# Binding a bacterial PIN domain with a helical minibinder

The target was a bacterial PIN domain-containing protein. Its binding site was mostly helical, with a nonpolar patch bordered by charged side chains.

Target sequence: MNVLLDTNSVLDVLLDRAPCVVEASAVWDACDRGRLVGFLPASTLTDIFSIARRTTDLARAQVAVGLCLAAFAIAPVDRQTLEDATALPGHDFEDNLLVACAIRLGVAAIVTRNGADFAHAPMPVLTPAELMAQL

Starting binder, 82 residues: SNEETAERLEELISPAERKVEAAREAGDEVKEGMAQRYAAKLGRLAAVVESTPDEETVAQVMEFVDRLMSPRDREVEAEITS

Here is the predicted structure of the unmutated complex.
């Protein structure tokens, strides 16, 4: 089962952000076990680095990127993906980019704790808890 | 010290890579993948520790990684260090 993870689903784990860290960690573990294939947009890794560096330090941000590359598959972000994102109806370009990646990969779901941001997505949008209930 | 920490991490890399090879020879794709991911994590961690002169920062990095170790990572580590 291939899923696309939003940035917060990963940051909740990396930065130990309660209470969401519990359910997000279960998804991360399922990816490590091979029960899921978790995809991150390539642009999400730069966001993860930037946020982790500001919240912690350079060394932990560098490690965080390495951990993500070990745990997740990467959805490419090329010109076509970016153009597709600009054509989507949502107001947030980063959310639209994630949806464009999801469409292009044909993922079974987008995983986010805030599904309202993805109301226009053409595939299921699940919280970490909802995803784990289907496994 | 940071150098001692990096050396200990690097000492785990070869055993982890040997686990990859053993799993590959046995046709165990799940164990192969787990050992590969663990070895990659160790390599990144060792490189960061080596390039980080501040001992307090290294301690924070080590604590950060320890919290993020999966049950599968802990299984691989336990097999290597037992």

At the start, binder F64 and L68 on helix 3 covered target L14, V63 and L67, while binder K41 and V48 approached the patch from helix 2. Each round mutated the best design so far. All structures and outcomes were computed, and none was tested experimentally.

## Round 1: K41→M + L68→W

Swapping in K41→M + L68→W gave a far weaker predicted binder. K41 had rested on target L67 and A70, and L68 on target V13, L14 and L67; the variant had no reliable bound arrangement. Tryptophan may have been too bulky, but neither mutation was tested alone.

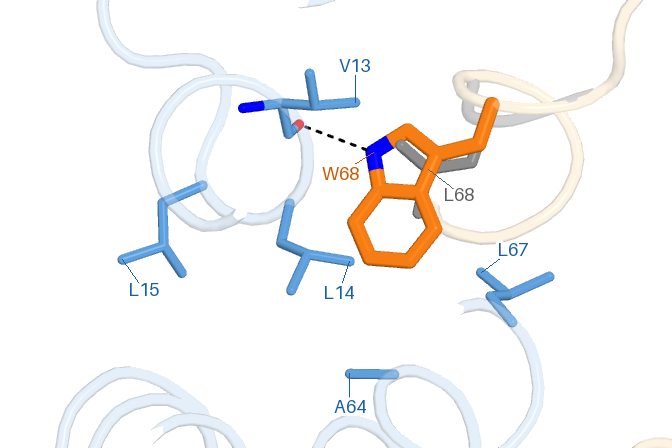
L68→W beside target V13, L14 and L67, with the old side chain gray, the new one orange and target residues blue. In every panel, a dashed line is a polar contact in that particular model; the discussion ignores those that don't recur across predictions.

## Round 2: K41→Y

K41→Y weakened predicted affinity. Tyrosine still touched target L67 but lost A70, and binder R37 traded its hydrogen bond to the backbone of target D32 for one to A70. A flexible, positive lysine probably better suited this boundary between nonpolar and acidic surface.

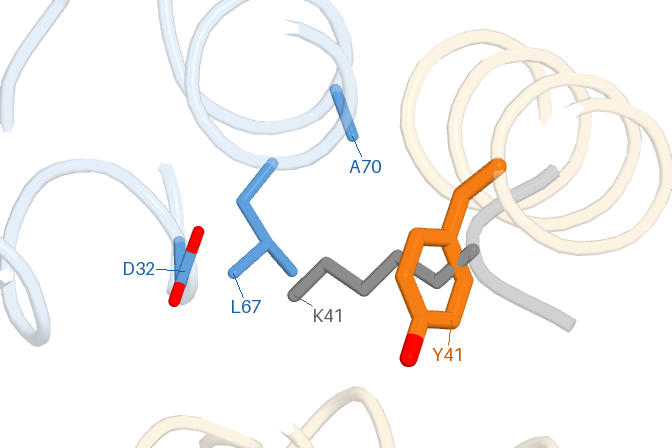
K41→Y beside target D32, L67 and A70.

## Round 3: F64→R

The effect of F64→R was to reduce predicted binding sharply. Phenylalanine had nestled among target L14, R60, V63 and A64, whereas the variant could not be placed confidently. Burying a positive charge beside target R60 was probably costly.

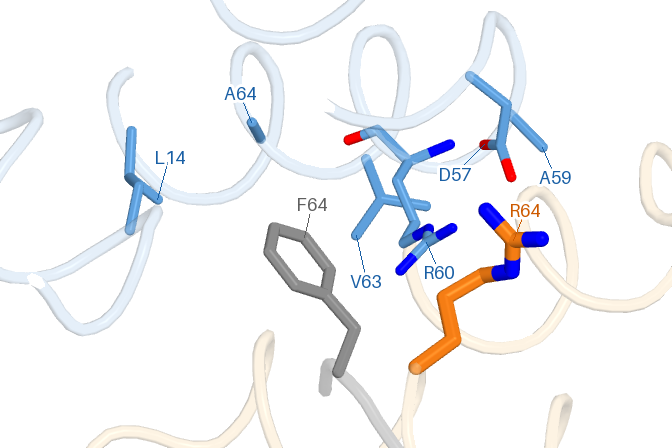
F64→R laid onto the earlier pose, near target L14, R60 and V63.

## Round 4: F64→W

With F64→W, the modelled interaction was strongly disfavoured. No dependable complex emerged, although the side chain remained aromatic. The hollow between target L14 and V63 apparently selected for size as well as chemistry.

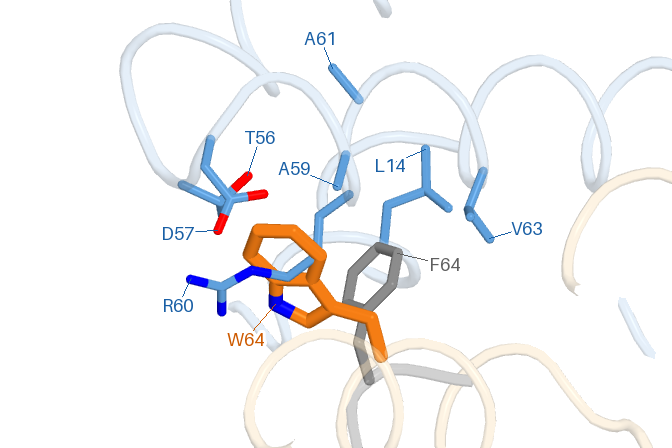
F64→W laid onto the earlier pose, near target L14, R60 and V63.

## Round 5: Q60→E + F64→W

With Q60→E + F64→W in place, the binder was expected to bind worse. On helix 3, E60 replaced a hydrogen bond to target R60 with a salt bridge, though it also approached the negative target D57. W64 occupied the hollow and hydrogen-bonded to the backbone of target L14, while binder R67 lost its bonds to target V13 and L14. The setback was smaller than with F64→W alone, perhaps because the salt bridge partly compensated.

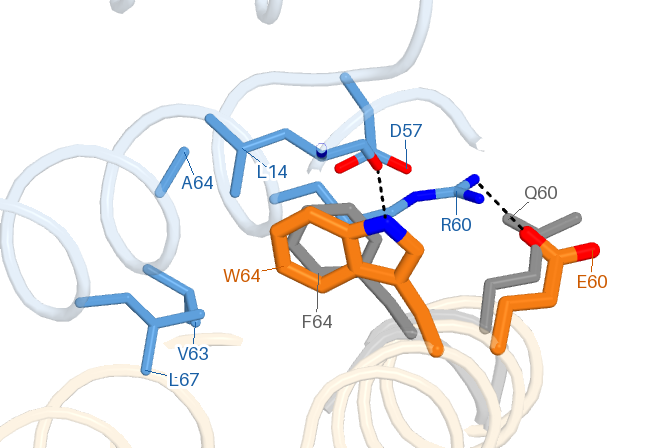
Q60→E + F64→W beside target L14, D57, R60 and V63.

## Round 6: R37→E + Q60→F

Introducing R37→E + Q60→F produced a much weaker predicted binder. R37 on helix 2 had hydrogen-bonded to the backbone of target D32, and binder Q60 to target R60. Neither replacement was likely to preserve those bonds, and the variant found no clear placement.

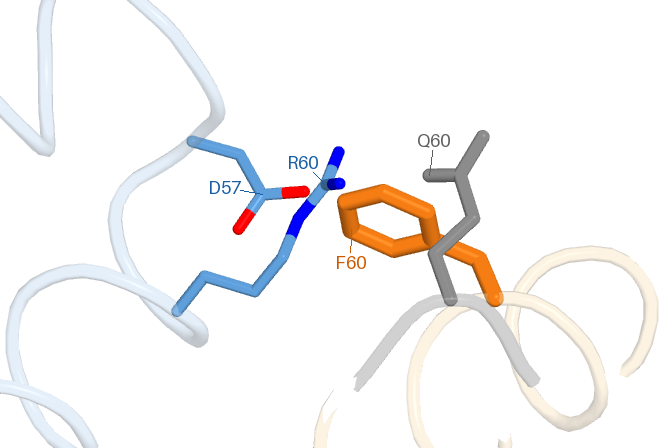
Q60→F laid onto the earlier pose, near target D57 and R60.

## Round 7: Q60→M + R72→E

Q60→M + R72→E greatly lowered predicted affinity. Methionine gave up the hydrogen bond to target R60. Glutamate on helix 4 removed a positive charge near target R33, but may have been repelled by target D32. Without a trustworthy complex, the cause stayed unresolved.

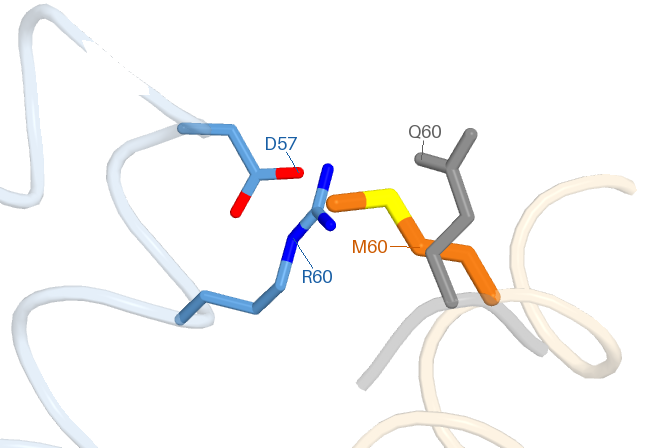
Q60→M laid onto the earlier pose, near target D57 and R60.

## Round 8: M34→L + R67→K

The result of M34→L + R67→K was a steep fall in predicted binding. M34 on helix 2 had made no steady contact, whereas R67 on helix 3 had bonded to the backbone of target V13 and L14. Lysine may have been unable to bridge both as arginine's broad head did, but the variant's placement was uncertain and neither mutation was isolated.

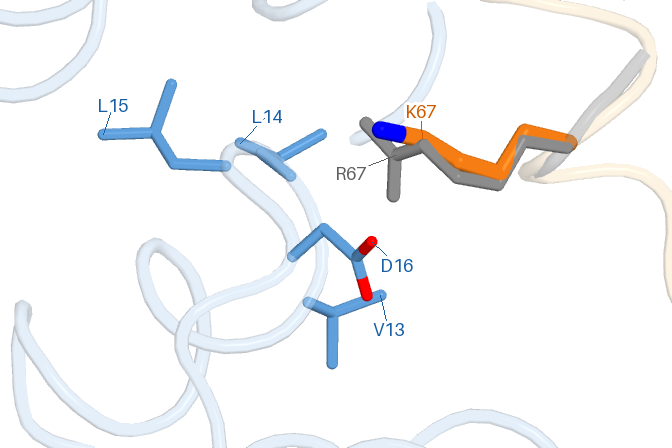
R67→K beside target V13, L14 and D16.

## Round 9: K41→N + F64→L

Under K41→N + F64→L, the computed interaction was heavily disfavoured. Both side chains shrank, plausibly leaving the patch around target V63 and L67 poorly covered, and no convincing complex formed. The starting binder remained the best design so far.

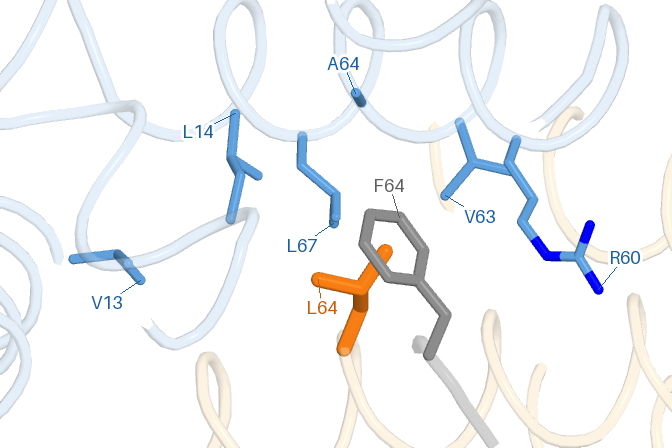
F64→L beside target L14, R60, V63 and L67.

## Round 10: R44→Y

With R44→Y in place, the binder was predicted to bind far better. Arginine on helix 2 had only grazed target Q62, V63 and G66; tyrosine lay against target G66 and L69. Glycine has no side chain, so it probably offered a shelf for the flat ring. Binder L45 and V65 also gained contact with target V63, and binder V48 with target Q62. The mutation was carried forward.

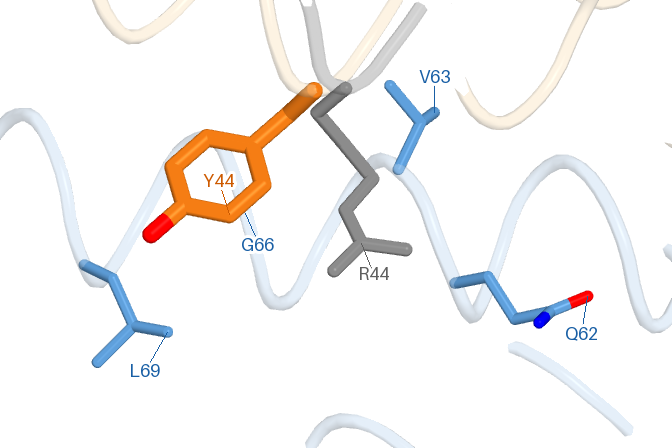
R44→Y beside target Q62, V63, G66 and L69.

## Round 11: P15→R + S70→T

Swapping in P15→R + S70→T gave a stronger predicted binder, and both were kept. Position 15 on helix 1 made no steady contact in either form. In the binder loop, T70 preserved the hydrogen bond to target D32 and added packing, presumably through its methyl group. That may have outweighed losing some packing by binder R37 and the salt bridge from binder K41 to target D32, although P15→R could also have contributed.

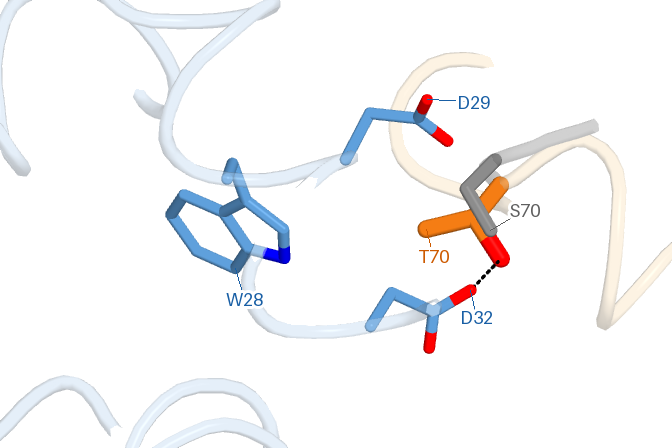
S70→T beside target W28, D29 and D32.

## Round 12: Y44→R

Y44→R severely weakened predicted affinity. Arginine retained target G66 but lost L69, and binder L45 left target V63. The returning salt bridge from binder K41 to target D32 did not compensate, so tyrosine stayed.

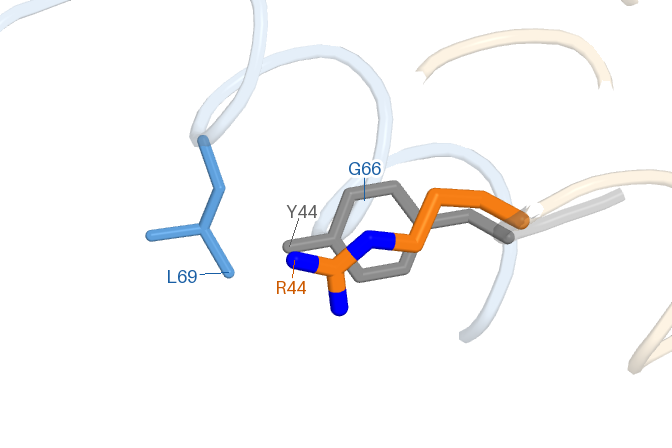
Y44→R beside target G66 and L69.

## Round 13: L45→V + R72→A

The effect of L45→V + R72→A was to improve predicted binding, and both were retained. Alanine still lay against target D32 and R33, without arginine's like charge beside R33, and its backbone hydrogen-bonded to target D29. On helix 2, V45 only brushed target V63, where leucine had packed. Relief of repulsion was a plausible explanation, though the mutations were not separated.

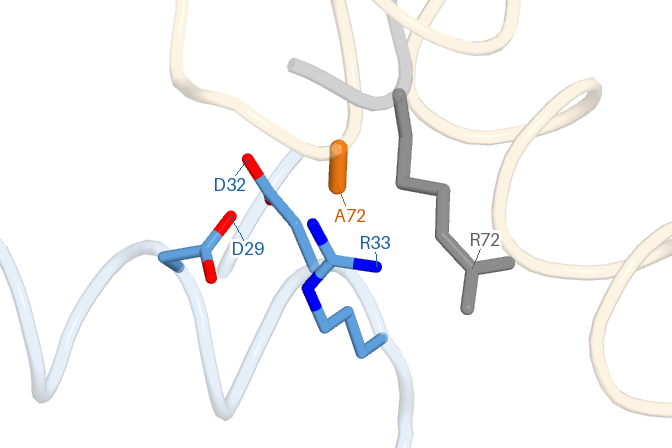
R72→A beside target D29, D32 and R33.

## Round 14: Y44→V + A72→Q

With Y44→V + A72→Q, the modelled interaction was disfavoured. Valine reached only target G66, where tyrosine had also covered L69 and A70. Q72 lost the backbone bond to target D29 and the packing against D32. Either loss could have mattered.

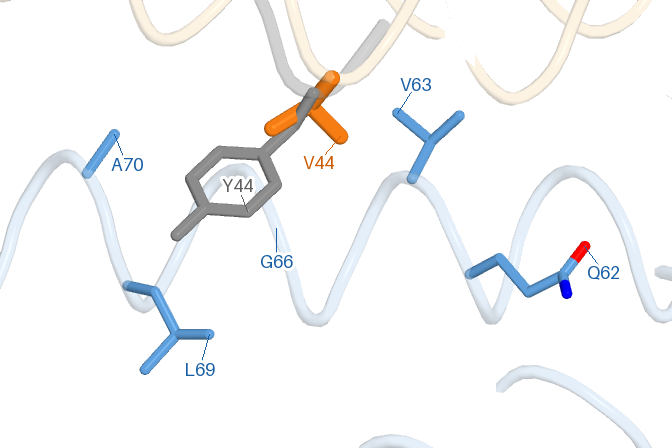
Y44→V beside target G66, L69 and A70.

## Round 15: V30→E + Y44→H

Carrying V30→E + Y44→H, the binder was expected to bind about equally well, and neither was kept. Position 30 on helix 2 skimmed target R33 in both forms. Histidine, like valine, touched only target G66, so contacts alone did not explain the tolerance; its flat ring may have helped.

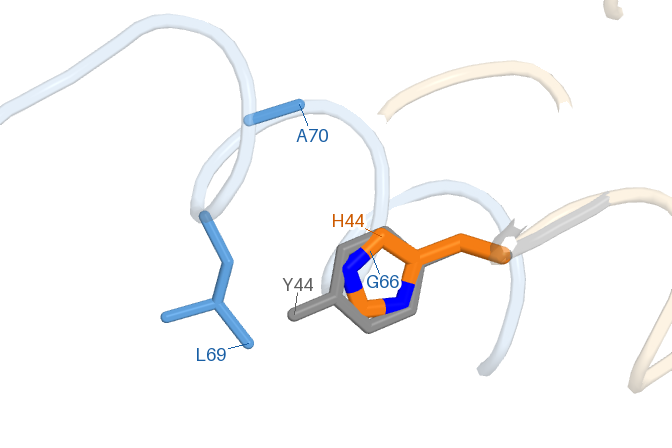
Y44→H beside target G66, L69 and A70.

## Round 16: P71→K + A72→Y

Introducing P71→K + A72→Y left a far weaker predicted binder, with no well-defined complex. P71 had rested on target D29, and A72 against target D32 and R33. Losing proline's rigidity or adding bulk could have unsettled this close approach of helix 4.

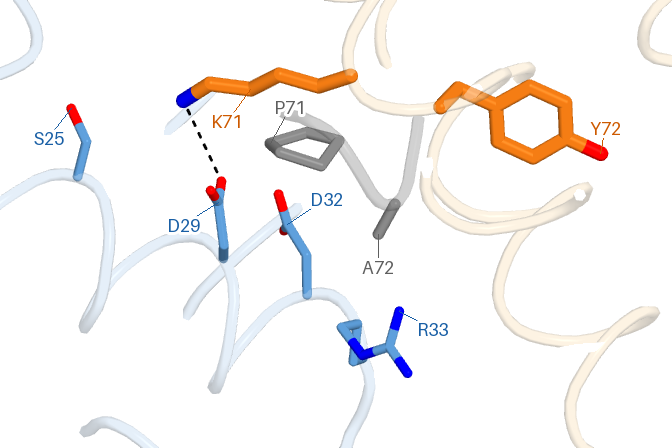
P71→K + A72→Y beside target D29, D32 and R33.

## Round 17: M34→E + Y44→F

M34→E + Y44→F left predicted affinity essentially unchanged and was not adopted. Phenylalanine covered target G66, L69 and A70 as tyrosine had, suggesting that the hydroxyl was dispensable. Glutamate leaned on target R33 like methionine, without forming a salt bridge.

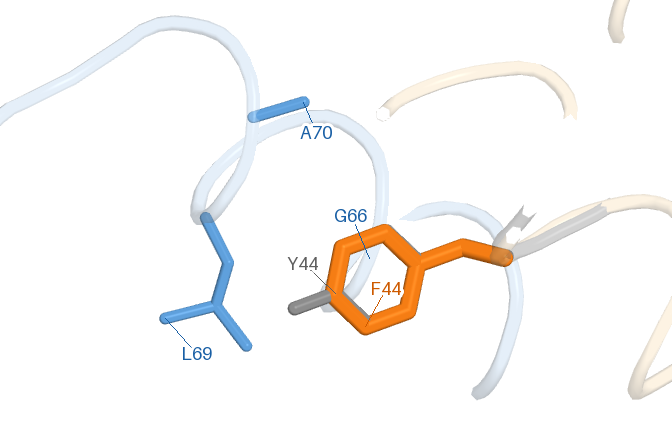
Y44→F beside target G66, L69 and A70.

## Round 18: Q60→E + A72→S

Q60→E + A72→S did essentially nothing to predicted binding and was set aside. Binder Q60 had only grazed the target; E60 formed a salt bridge with target R60, possibly offset by nearby D57. The small serine preserved the backbone bond to target D29 and contact with R33.

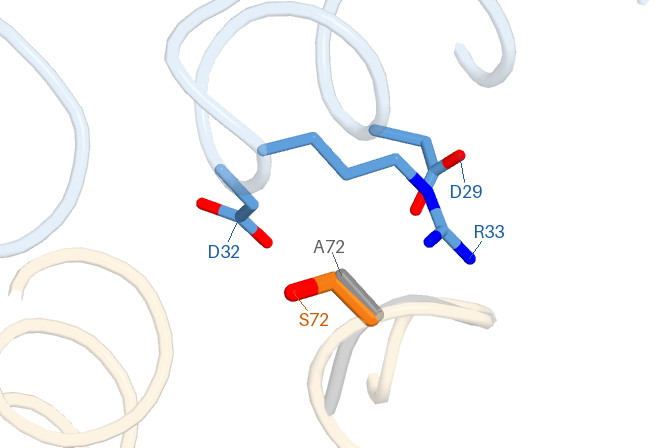
A72→S beside target D29, D32 and R33.

## The final design and the target's preferences

The best design overall came from round 13. It carried P15→R + R44→Y + L45→V + S70→T + R72→A and was predicted to bind far better than the start, with a confidently modelled interface.

Final sequence: SNEETAERLEELISRAERKVEAAREAGDEVKEGMAQRYAAKLGYVAAVVESTPDEETVAQVMEFVDRLMTPADREVEAEITS

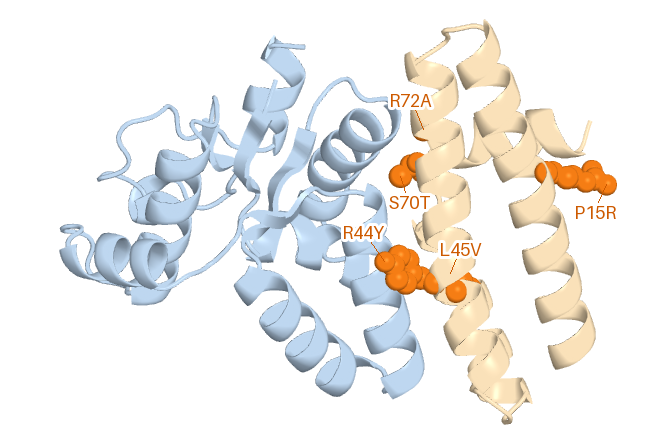
The final complex, with the target pale blue, the binder pale orange and side chains that differ from the start as orange spheres.

The predictions favoured a nonpolar core, with binder V48, F64 and L68 covering target L14, V63 and L67. Position 64 preferred phenylalanine to arginine or tryptophan. Position 44 preferred an aromatic ring over target G66: tyrosine far surpassed arginine, and variants with phenylalanine or histidine held level.

Around that core, the favoured binder kept R67 bonded to the backbone of target V13 and L14, R37 bonded to the backbone of target D32, and K41 spanning target D32, L67 and A70. Against target D29, D32 and R33, it placed T70, P71 and a small, uncharged residue at 72. The predictions argued against charge or extra bulk at binder position 64, tyrosine at 41 and, less certainly because those mutations came in pairs, replacing R37 or R67 or putting larger side chains at 68 and 72.